The binder covers a mixed surface on its target, a DUF1659 domain-containing protein from Bacilli: one face of a helix, the neighbouring strands and the loops nearby.

Target sequence: MAESKILDSNIRLVYEAGTDQEGNMIVKRKTYNNIHTDATADDLYSAAQALASLCSLPLFTIERNDRTEIIE

Starting binder: QKHLTIFEILKEQKKVLKKLIKETSSPKVKKKLKKLLKAYDRKIIILAKVFKPPSDVFKVDEEEYREQFKEKIRRALQ

Predicted complex (target, then binder):
């Protein structure tokens, strides 16, 4: 029976960085590696707000990325 | 060129805040700086819950955080 295992995780903050000439939103992304793989969404949200407070751009969205391994 | 974690950056900025608090004679500015220092303490606690202890050096752009930090100080000094 196969299982998935999270090997590592990061949090990515997506900031609004203006608009282009066609009115499309320009984004700036910042990725912070080395988060606990079992971190909860609540903890990640609080962490993202703390990190965003150190940046002048408005925070647009928060992403969690997981790298997984498929094992027996 | 500097390879610092976000925690190292926050700790260095706290050192600057502590120095400014000692050097500032204005009670209004001192109060603003102490409030900012407490916010940094809270940020460190929140981030420590999510980030693993570093086993390897990872890098952030210290200059980007330095400019926002200078602006926070400038507002406190007004």
């Amino acid at each position: 029976m196969a299982e998935s295992k999270i090997l590592d995780s990061n949090i990515r903050l997506v900031y609004e960085a203006g608009t282009d000439q066609e009115g499309n939103m320009i984004v700036k992304r910042k990725t912070y590696n080395n988060i606990h793989t079992d971190a909860t969404a609540d903890d990640l949200y609080s962490a993202a707000q703390a990190l965003a407070s150190l940046c002048s751009l408005p925070l647009f969205t928060i992403e969690r990325n997981d790298r997984t391994e498929i094992i027996e | 060129q500097k390879h610092l974690t976000i925690f190292e950056i926050l700790k260095e900025q706290k050192k600057v805040l502590k120095k400014l608090i000692k050097e500032t004679s204005s009670p209004k500015v001192k109060k603003k700086l102490k409030k900012l220092l407490k916010a940094y303490d809270r940020k460190i606690i929140i981030l420590a819950k999510v980030f693993k202890p570093p086993s390897d050096v990872f890098k952030v752009d210290e200059e980007e955080y330095r400019e926002q930090f200078k602006e926070k100080i400038r507002r406190a000094l007004q």

Every structure and binding effect here is predicted by computation; none is measured in a laboratory. Each trial alters the reference, the best binder so far, and its replacements are kept only if it improves on that reference. Target residues are marked as such; all others belong to the binder.

## Trial 1

Problem: If the reference acquires methionine in place of Ile46 and glutamate in place of Lys52, which way does binding move?

Solution: Downward, by prediction. In the second helix, Met46 trades target Ala47 for Ala50. In the following loop, Glu52 gains a hydrogen bond to target His36 but loses one to Asn34, along with contact with Ile35. Lys49 also loses its salt bridge to target Asp43, perhaps adding to the cost.

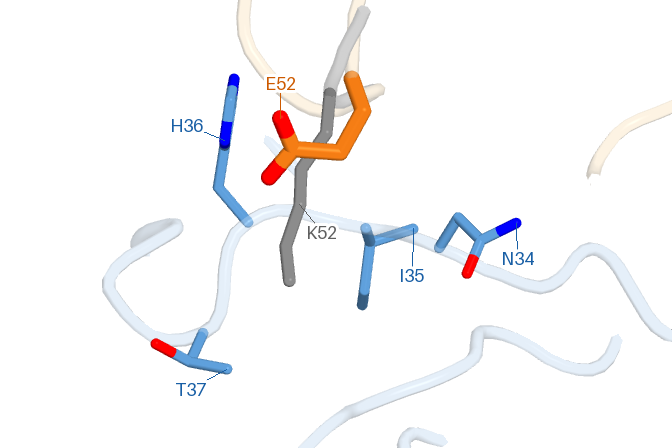
Glutamate (new side chain, orange) in place of Lys52 (old, gray), beside target Asn34, Ile35, His36 and Thr37 (blue). Each close-up shows one of several predicted models, with close polar atoms joined by dashes; the text goes by what most predictions agree on, which may be fewer bonds.

## Trial 2

Problem: State whether glutamate in place of Asp61, with asparagine in place of Gln68, is favourable for binding.

Solution: Favourable in the model, so this becomes the reference. Loop position 61 has no steady contact either way. In the third helix, the shorter Asn68 keeps target Leu54 but no longer rests against Cys55 and Ser56, while Tyr40 now reaches target Leu54. These shifts do not clearly explain the gain.

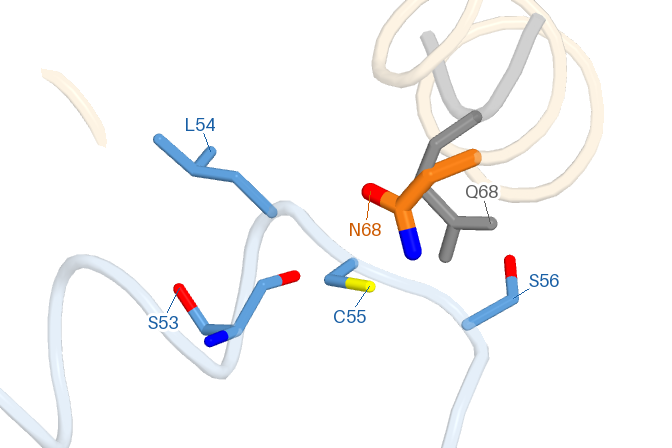
Asparagine in place of Gln68, near target Ser53, Leu54, Cys55 and Ser56.

## Trial 3

Problem: Would a variant with isoleucine in place of Leu47 and proline in place of Lys52 outcompete the reference?

Solution: No, it is predicted to lose. Ile47, in the second helix, keeps target Ala50 and Leu51 but misses Ala47. Proline has no backbone NH to donate, and Pro52 stays against target Asn34 without lysine's hydrogen bonds. Either change could be responsible.

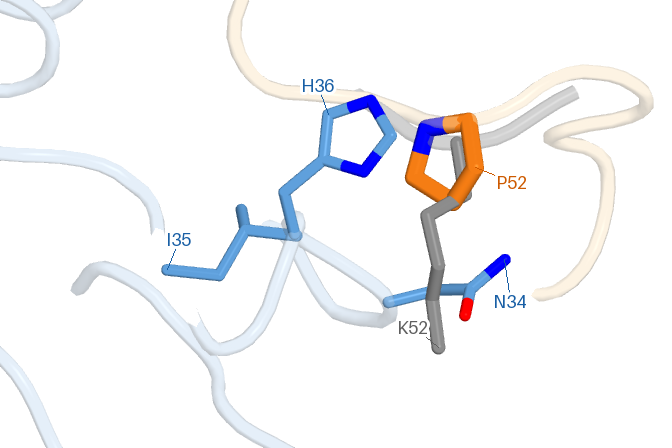
Proline in place of Lys52, beside target Asn34, Ile35 and His36.

## Trial 4

Problem: With valine in place of Lys52 and tyrosine in place of Lys72, where does binding go?

Solution: Downward, in the prediction. Val52 preserves the packing and the backbone pairing with target Asn34, though not the additional hydrogen bond. In the third helix, Tyr72 only grazes target Ser53, whose backbone accepted a hydrogen bond from lysine. Tyr40 and Lys43 also leave target Leu54.

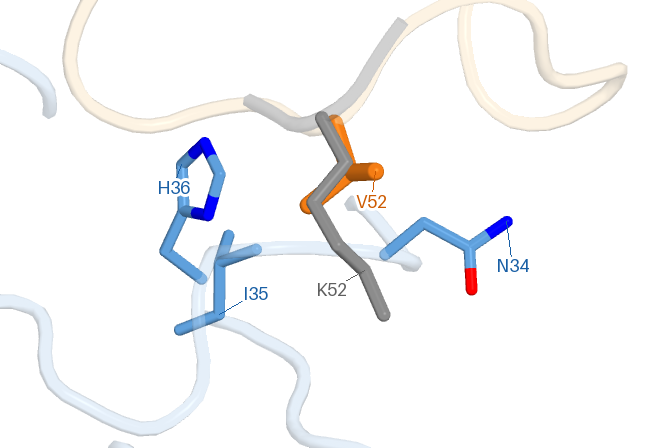
Valine in place of Lys52, beside target Asn34, Ile35 and His36.

## Trial 5

Problem: Is tyrosine in place of both Leu10 and Leu47 favourable or unfavourable?

Solution: Strongly unfavourable, as computed. Tyr10, in the first helix, still meets target Leu54. Leu47 lay against target Ala47, Ala50 and Leu51, whereas Tyr47 merely brushes the last. A large ring with a hydroxyl may fit this nonpolar patch poorly, though Tyr10 could share the blame.

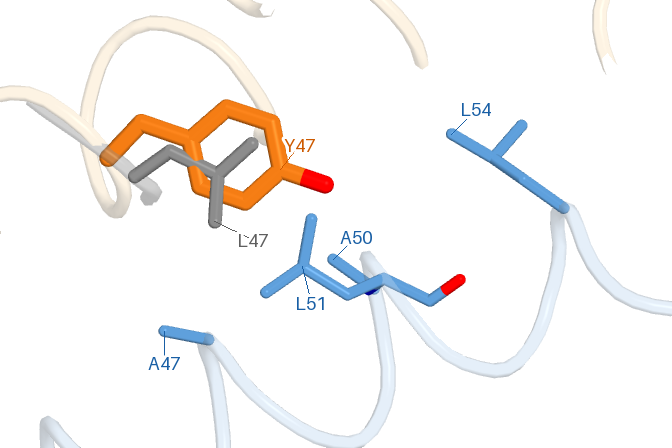
Tyrosine in place of Leu47, near target Ala47, Ala50, Leu51 and Leu54.

## Trial 6

Problem: Would leucine in place of Phe58 and arginine in place of Lys72 let the variant beat the reference?

Solution: Plausibly not; they are predicted to be evenly matched, and the reference stays. In the loop, Leu58 keeps target Tyr32 but gives up Thr31 and Asn33. Arg72, also a positively charged donor, preserves the hydrogen bond to target Ser53. Lys52 loses its additional bond to target Asn34, suggesting that bond is dispensable.

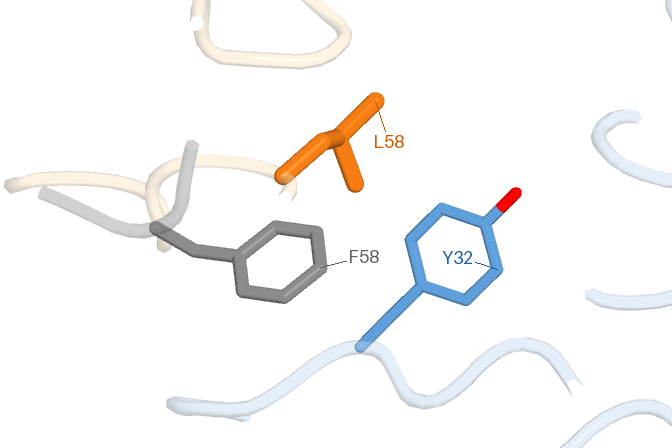
Leucine in place of Phe58 beside target Tyr32, with the old binder laid onto the new pose.

## Trial 7

Problem: Suppose the reference takes arginine in place of Tyr40 and leucine in place of Phe51. How does binding respond?

Solution: It is predicted to rise, and both replacements are kept. Arg40, in the second helix, scarcely reaches target Leu54. In the loop, the smaller Leu51 makes only glancing contacts, where phenylalanine lay against target Tyr32, Asn33, Ile35 and Leu51. Glu61 gains target Lys30, but the contacts leave the improvement largely unexplained.

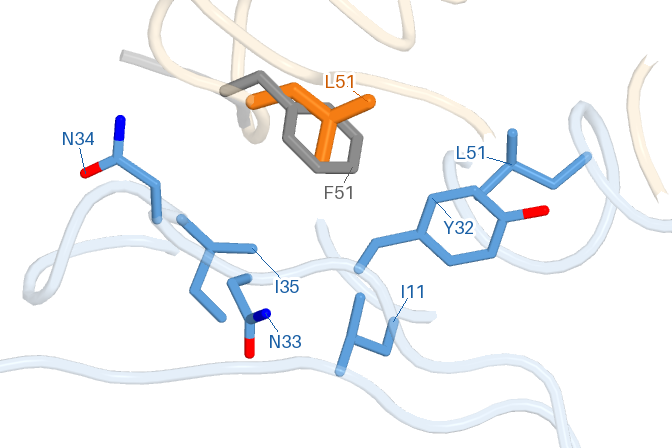
Leucine in place of Phe51, near target Ile11, Tyr32, Asn33, Asn34, Ile35 and Leu51.

## Trial 8

Problem: State whether methionine in place of Lys52, with glutamine in place of Asn68, helps or harms binding.

Solution: It does great harm in the model. Met52 loses target Ile35 and the additional bond to Asn34. Gln68 exchanges a hydrogen bond to target Ser56 for one to the Ser53 backbone, which Lys72 releases. A similar handover to Ser53 or loss of lysine's charge could matter, but neither is tested alone.

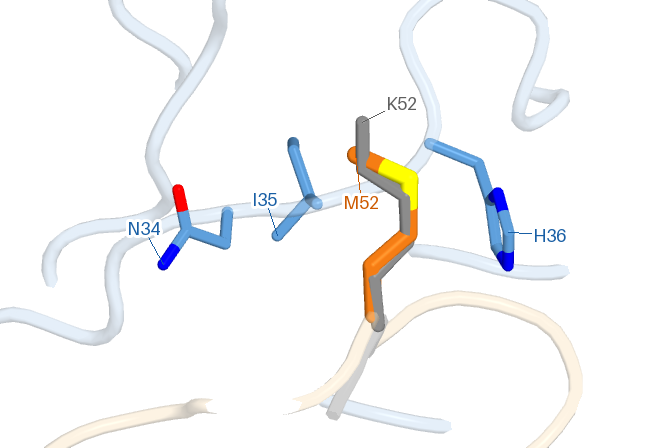
Methionine in place of Lys52, beside target Asn34, Ile35 and His36.

## Trial 9

Problem: Would methionine in place of Tyr65 and histidine in place of Asn68 win the target from the reference?

Solution: Probably not; predicted binding is about equal, so neither is kept. In the third helix, Met65 lies against target Leu54 and Cys55 but cannot make tyrosine's hydrogen bond to target Tyr32. Glu61 supplies one instead. His68 keeps the bond to target Ser56 and takes over Ser53 from Lys72, so the losses may be compensated.

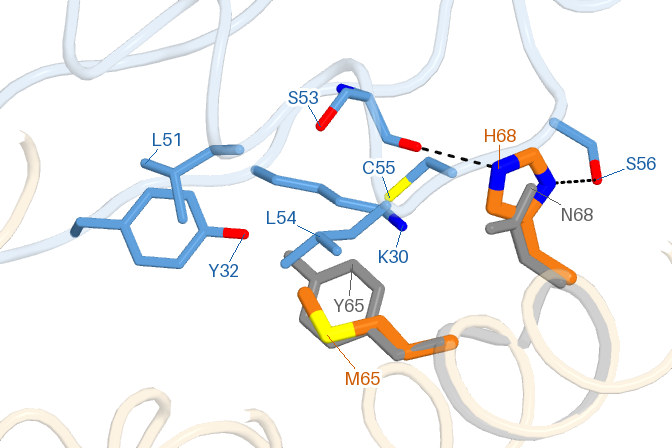
Histidine in place of Asn68 and methionine in place of Tyr65, near target Tyr32, Ser53, Leu54, Cys55 and Ser56.

## Trial 10

Problem: If the reference acquires phenylalanine in place of Leu51 and aspartate in place of Glu64, which way does binding move?

Solution: Downward, by prediction. Phe51 regains its packing on target Tyr32, Asn33, Ile35 and Leu51. Asp64, in the third helix, retains the salt bridges to target Lys28 and Lys30. However, Asn68 and Lys72 lose their bonds to target Ser56 and Ser53, so the shorter acid may unsettle its helix.

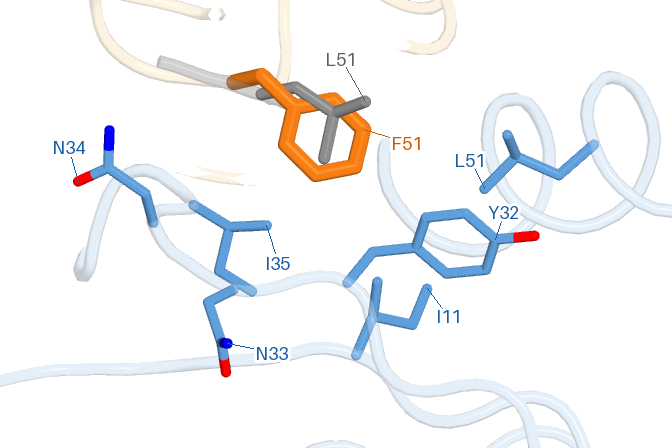
Phenylalanine in place of Leu51, near target Ile11, Tyr32, Asn33, Asn34, Ile35 and Leu51.

## Trial 11

Problem: Is phenylalanine in place of Ile6, with aspartate in place of Glu64, favourable or unfavourable?

Solution: Highly unfavourable, as modelled. Phe6, in the first helix, adds target Tyr32 to isoleucine's partners, Leu51 and Leu54. Asp64 abandons the target lysines for Ser56. Tyr65 and Asn68 lose their hydrogen bonds to target Tyr32 and Ser56, possibly because the bulky ring crowds the interface.

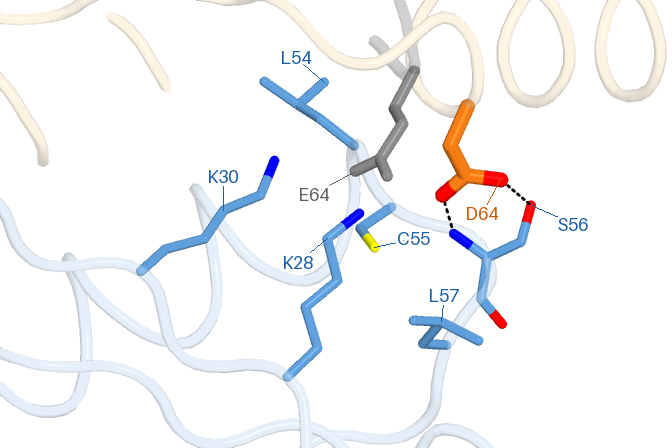
Aspartate in place of Glu64, near target Lys28, Lys30, Ser56 and Leu57.

## Trial 12

Problem: Would a variant with proline in place of Val50 and aspartate in place of Glu64 outcompete the reference?

Solution: No, it is expected to lose. Val50, ending the second helix, nestles among target Ile35, Asp43, Leu44 and Ala47. Proline keeps the backbone bond to target His36 but misses Ile35 and Asp43, suggesting a poorer fit. Asp64 bonds to target Ser56 and retains Lys28, but loses Lys30.

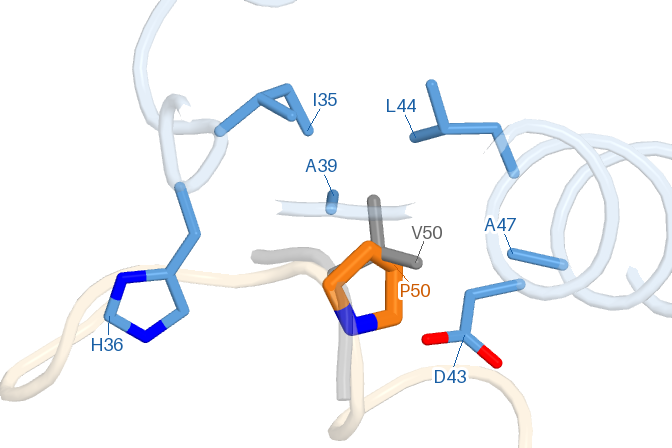
Proline in place of Val50, near target Ile35, His36, Asp43, Leu44 and Ala47.

## Trial 13

Problem: With tryptophan in place of Leu10 and methionine in place of Lys43, where does binding go?

Solution: Steeply downward, in the prediction. Trp10 loses target Leu54 and finds no steady partner, while Ile6 also comes away from the target helix, as if the large ring cannot be accommodated. Met43, in the second helix, keeps target Ala50 and Leu54 but lacks the amino group that bonded to Ser53.

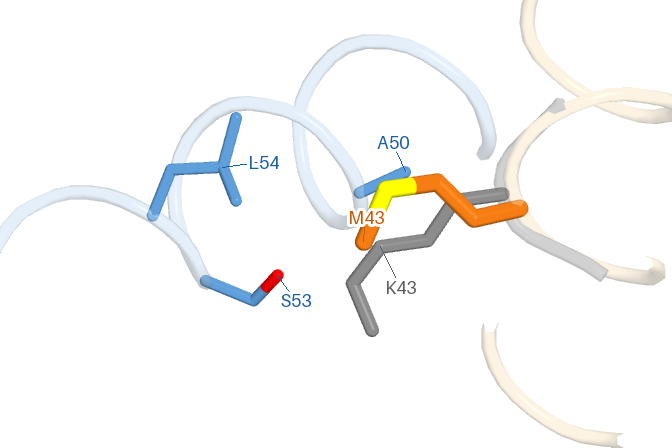
Methionine in place of Lys43, beside target Ala50, Ser53 and Leu54.

## Trial 14

Problem: State whether phenylalanine in place of Lys52, with asparagine in place of Pro53, is favourable for binding.

Solution: Unfavourable, as computed. Phe52 keeps the backbone pairing with target Asn34 but loses the additional bond and the contact with Ile35. Position 53 only skims target Asn34 either way, although removing proline may loosen the loop.

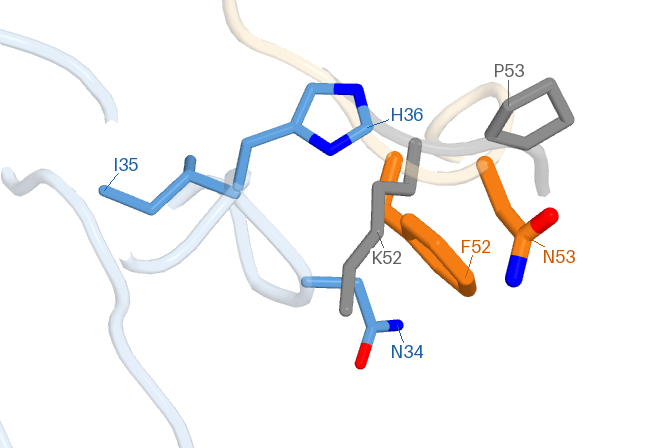
Phenylalanine in place of Lys52 and asparagine in place of Pro53, beside target Asn34, Ile35 and His36.

## Trial 15

Problem: Would alanine in place of Val50 and histidine in place of Lys72 let the variant beat the reference?

Solution: No, its predicted binding is weaker. Ala50 holds the backbone bond to target His36, but its methyl group reaches only Leu44, probably underfilling valine's space. His72 hardly meets target Ser53 and loses the hydrogen bond there.

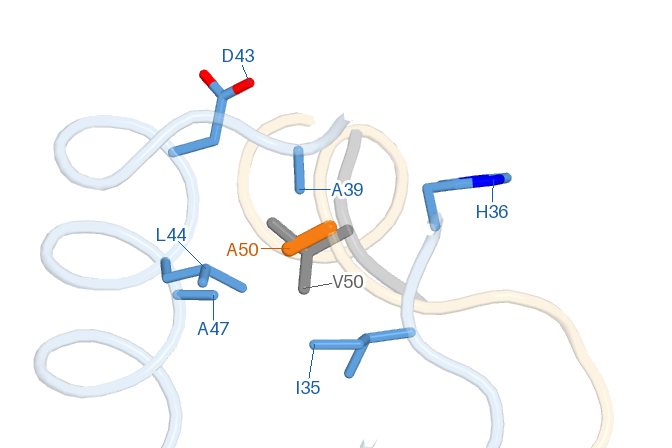
Alanine in place of Val50, near target Ile35, His36, Asp43, Leu44 and Ala47.

## Trial 16

Problem: Suppose the reference takes phenylalanine in place of Ile6 and tyrosine in place of Glu64. How does binding respond?

Solution: It is predicted to fall sharply. Phe6 gains target Tyr32 but leaves Leu54. Uncharged Tyr64 lies against target Lys28, Cys55 and Leu57 without salt bridges. Tyr65 and Asn68 lose the same hydrogen bonds as in trial 11, casting suspicion on the shared Phe6 without isolating it.

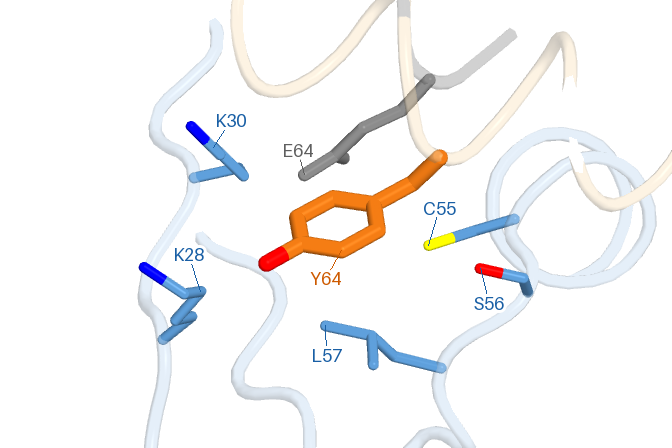
Tyrosine in place of Glu64, near target Lys28, Lys30, Cys55, Ser56 and Leu57.

## Trial 17

Problem: Is phenylalanine in place of Leu51, with glutamine in place of Ser55, favourable or unfavourable?

Solution: Favourable in the model, making this the reference. Where leucine made glancing contacts, the ring settles against target Ile11, Tyr32, Ile35 and Leu51. Position 55 has no steady contact before or after, but its loop neighbours Pro54 and Asp56 gain hydrogen bonds to target Asn34 and Asn33. Given trials 7 and 10, the ring's value seems to depend on its surroundings.

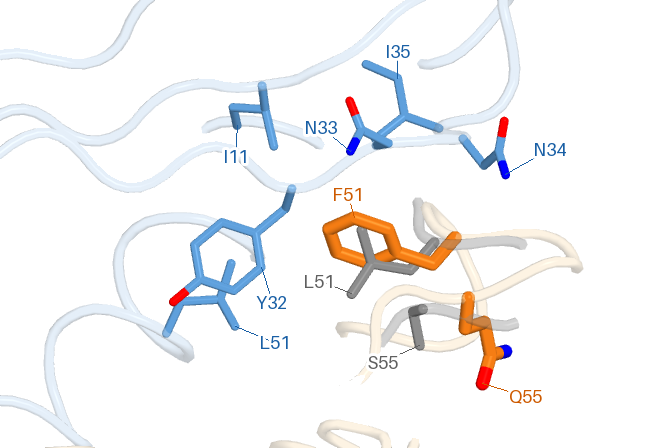
Phenylalanine in place of Leu51, near target Ile11, Tyr32, Asn33, Asn34, Ile35 and Leu51.

## Trial 18

Problem: Would a variant with glutamine in place of Leu47 and methionine in place of Tyr65 outcompete the reference?

Solution: No, it is predicted to lose heavily. Gln47 bonds to the backbone of target Ala47 but gives up packing on Ala47 and Ala50. Met65 loses target Lys30 and the bond to Tyr32. Since Met65 appears in the neutral trial 9, the likelier cause is a polar amide on a nonpolar patch.

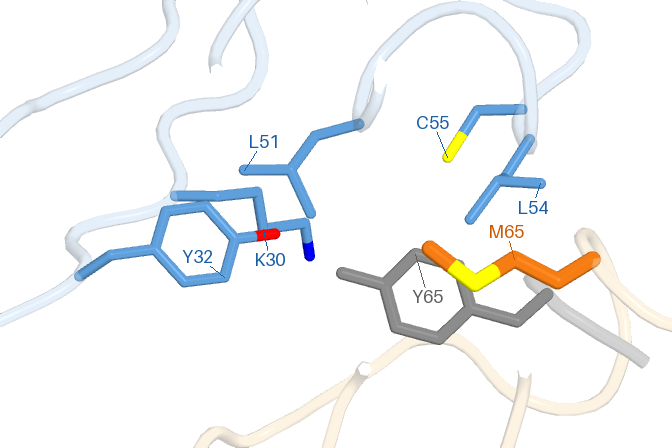
Methionine in place of Tyr65, near target Lys30, Tyr32, Leu51, Leu54 and Cys55.

## What this target wants

The best design comes from trial 17, with a confidently modelled interface and far better predicted binding than the start. It carries Arg40, Gln55, Glu61 and Asn68, with Phe51 restored.

Final binder: QKHLTIFEILKEQKKVLKKLIKETSSPKVKKKLKKLLKARDRKIIILAKVFKPPQDVFKVEEEEYRENFKEKIRRALQ

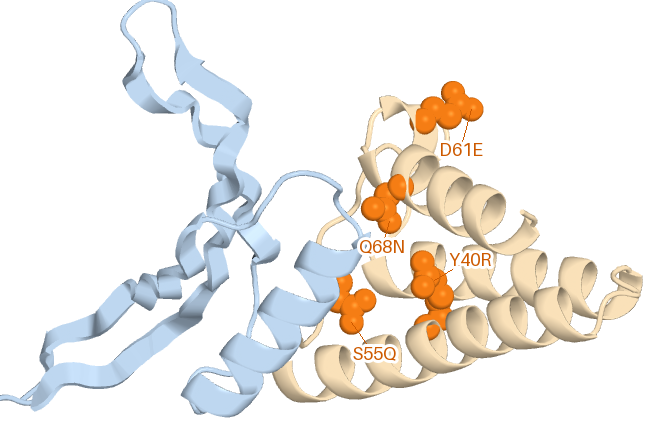
The final complex, with the target pale blue, the binder pale orange and side chains differing from the start as orange spheres.

Replacements come in pairs throughout, so single-position preferences are inferences. The predictions favor medium-sized aliphatic side chains against the target helix: Ile6, Leu10, Ile46 and Leu47 cover its nonpolar face from Ala47 to Leu54, and Val50 fits between target Ile35 and Leu44. In the loop, they favor Lys52 along target Asn34 to His36, and Phe51 when the adjoining residues bond to target Asn33 and Asn34.

Around the edge, they favor hydrogen-bonding side chains: Lys43 and lysine or arginine at 72 for target Ser53, and Asn68 or perhaps histidine for target Ser56. Tyr65 bonds to target Tyr32 but seems replaceable when a neighbour compensates. Glutamate is preferred at 64, although Glu63 makes the final salt bridge to target Lys30.

The predictions argue against aromatic rings at 6, 10 and 47, a polar group at 47, alanine or proline at 50, and replacing Lys52 or Glu64.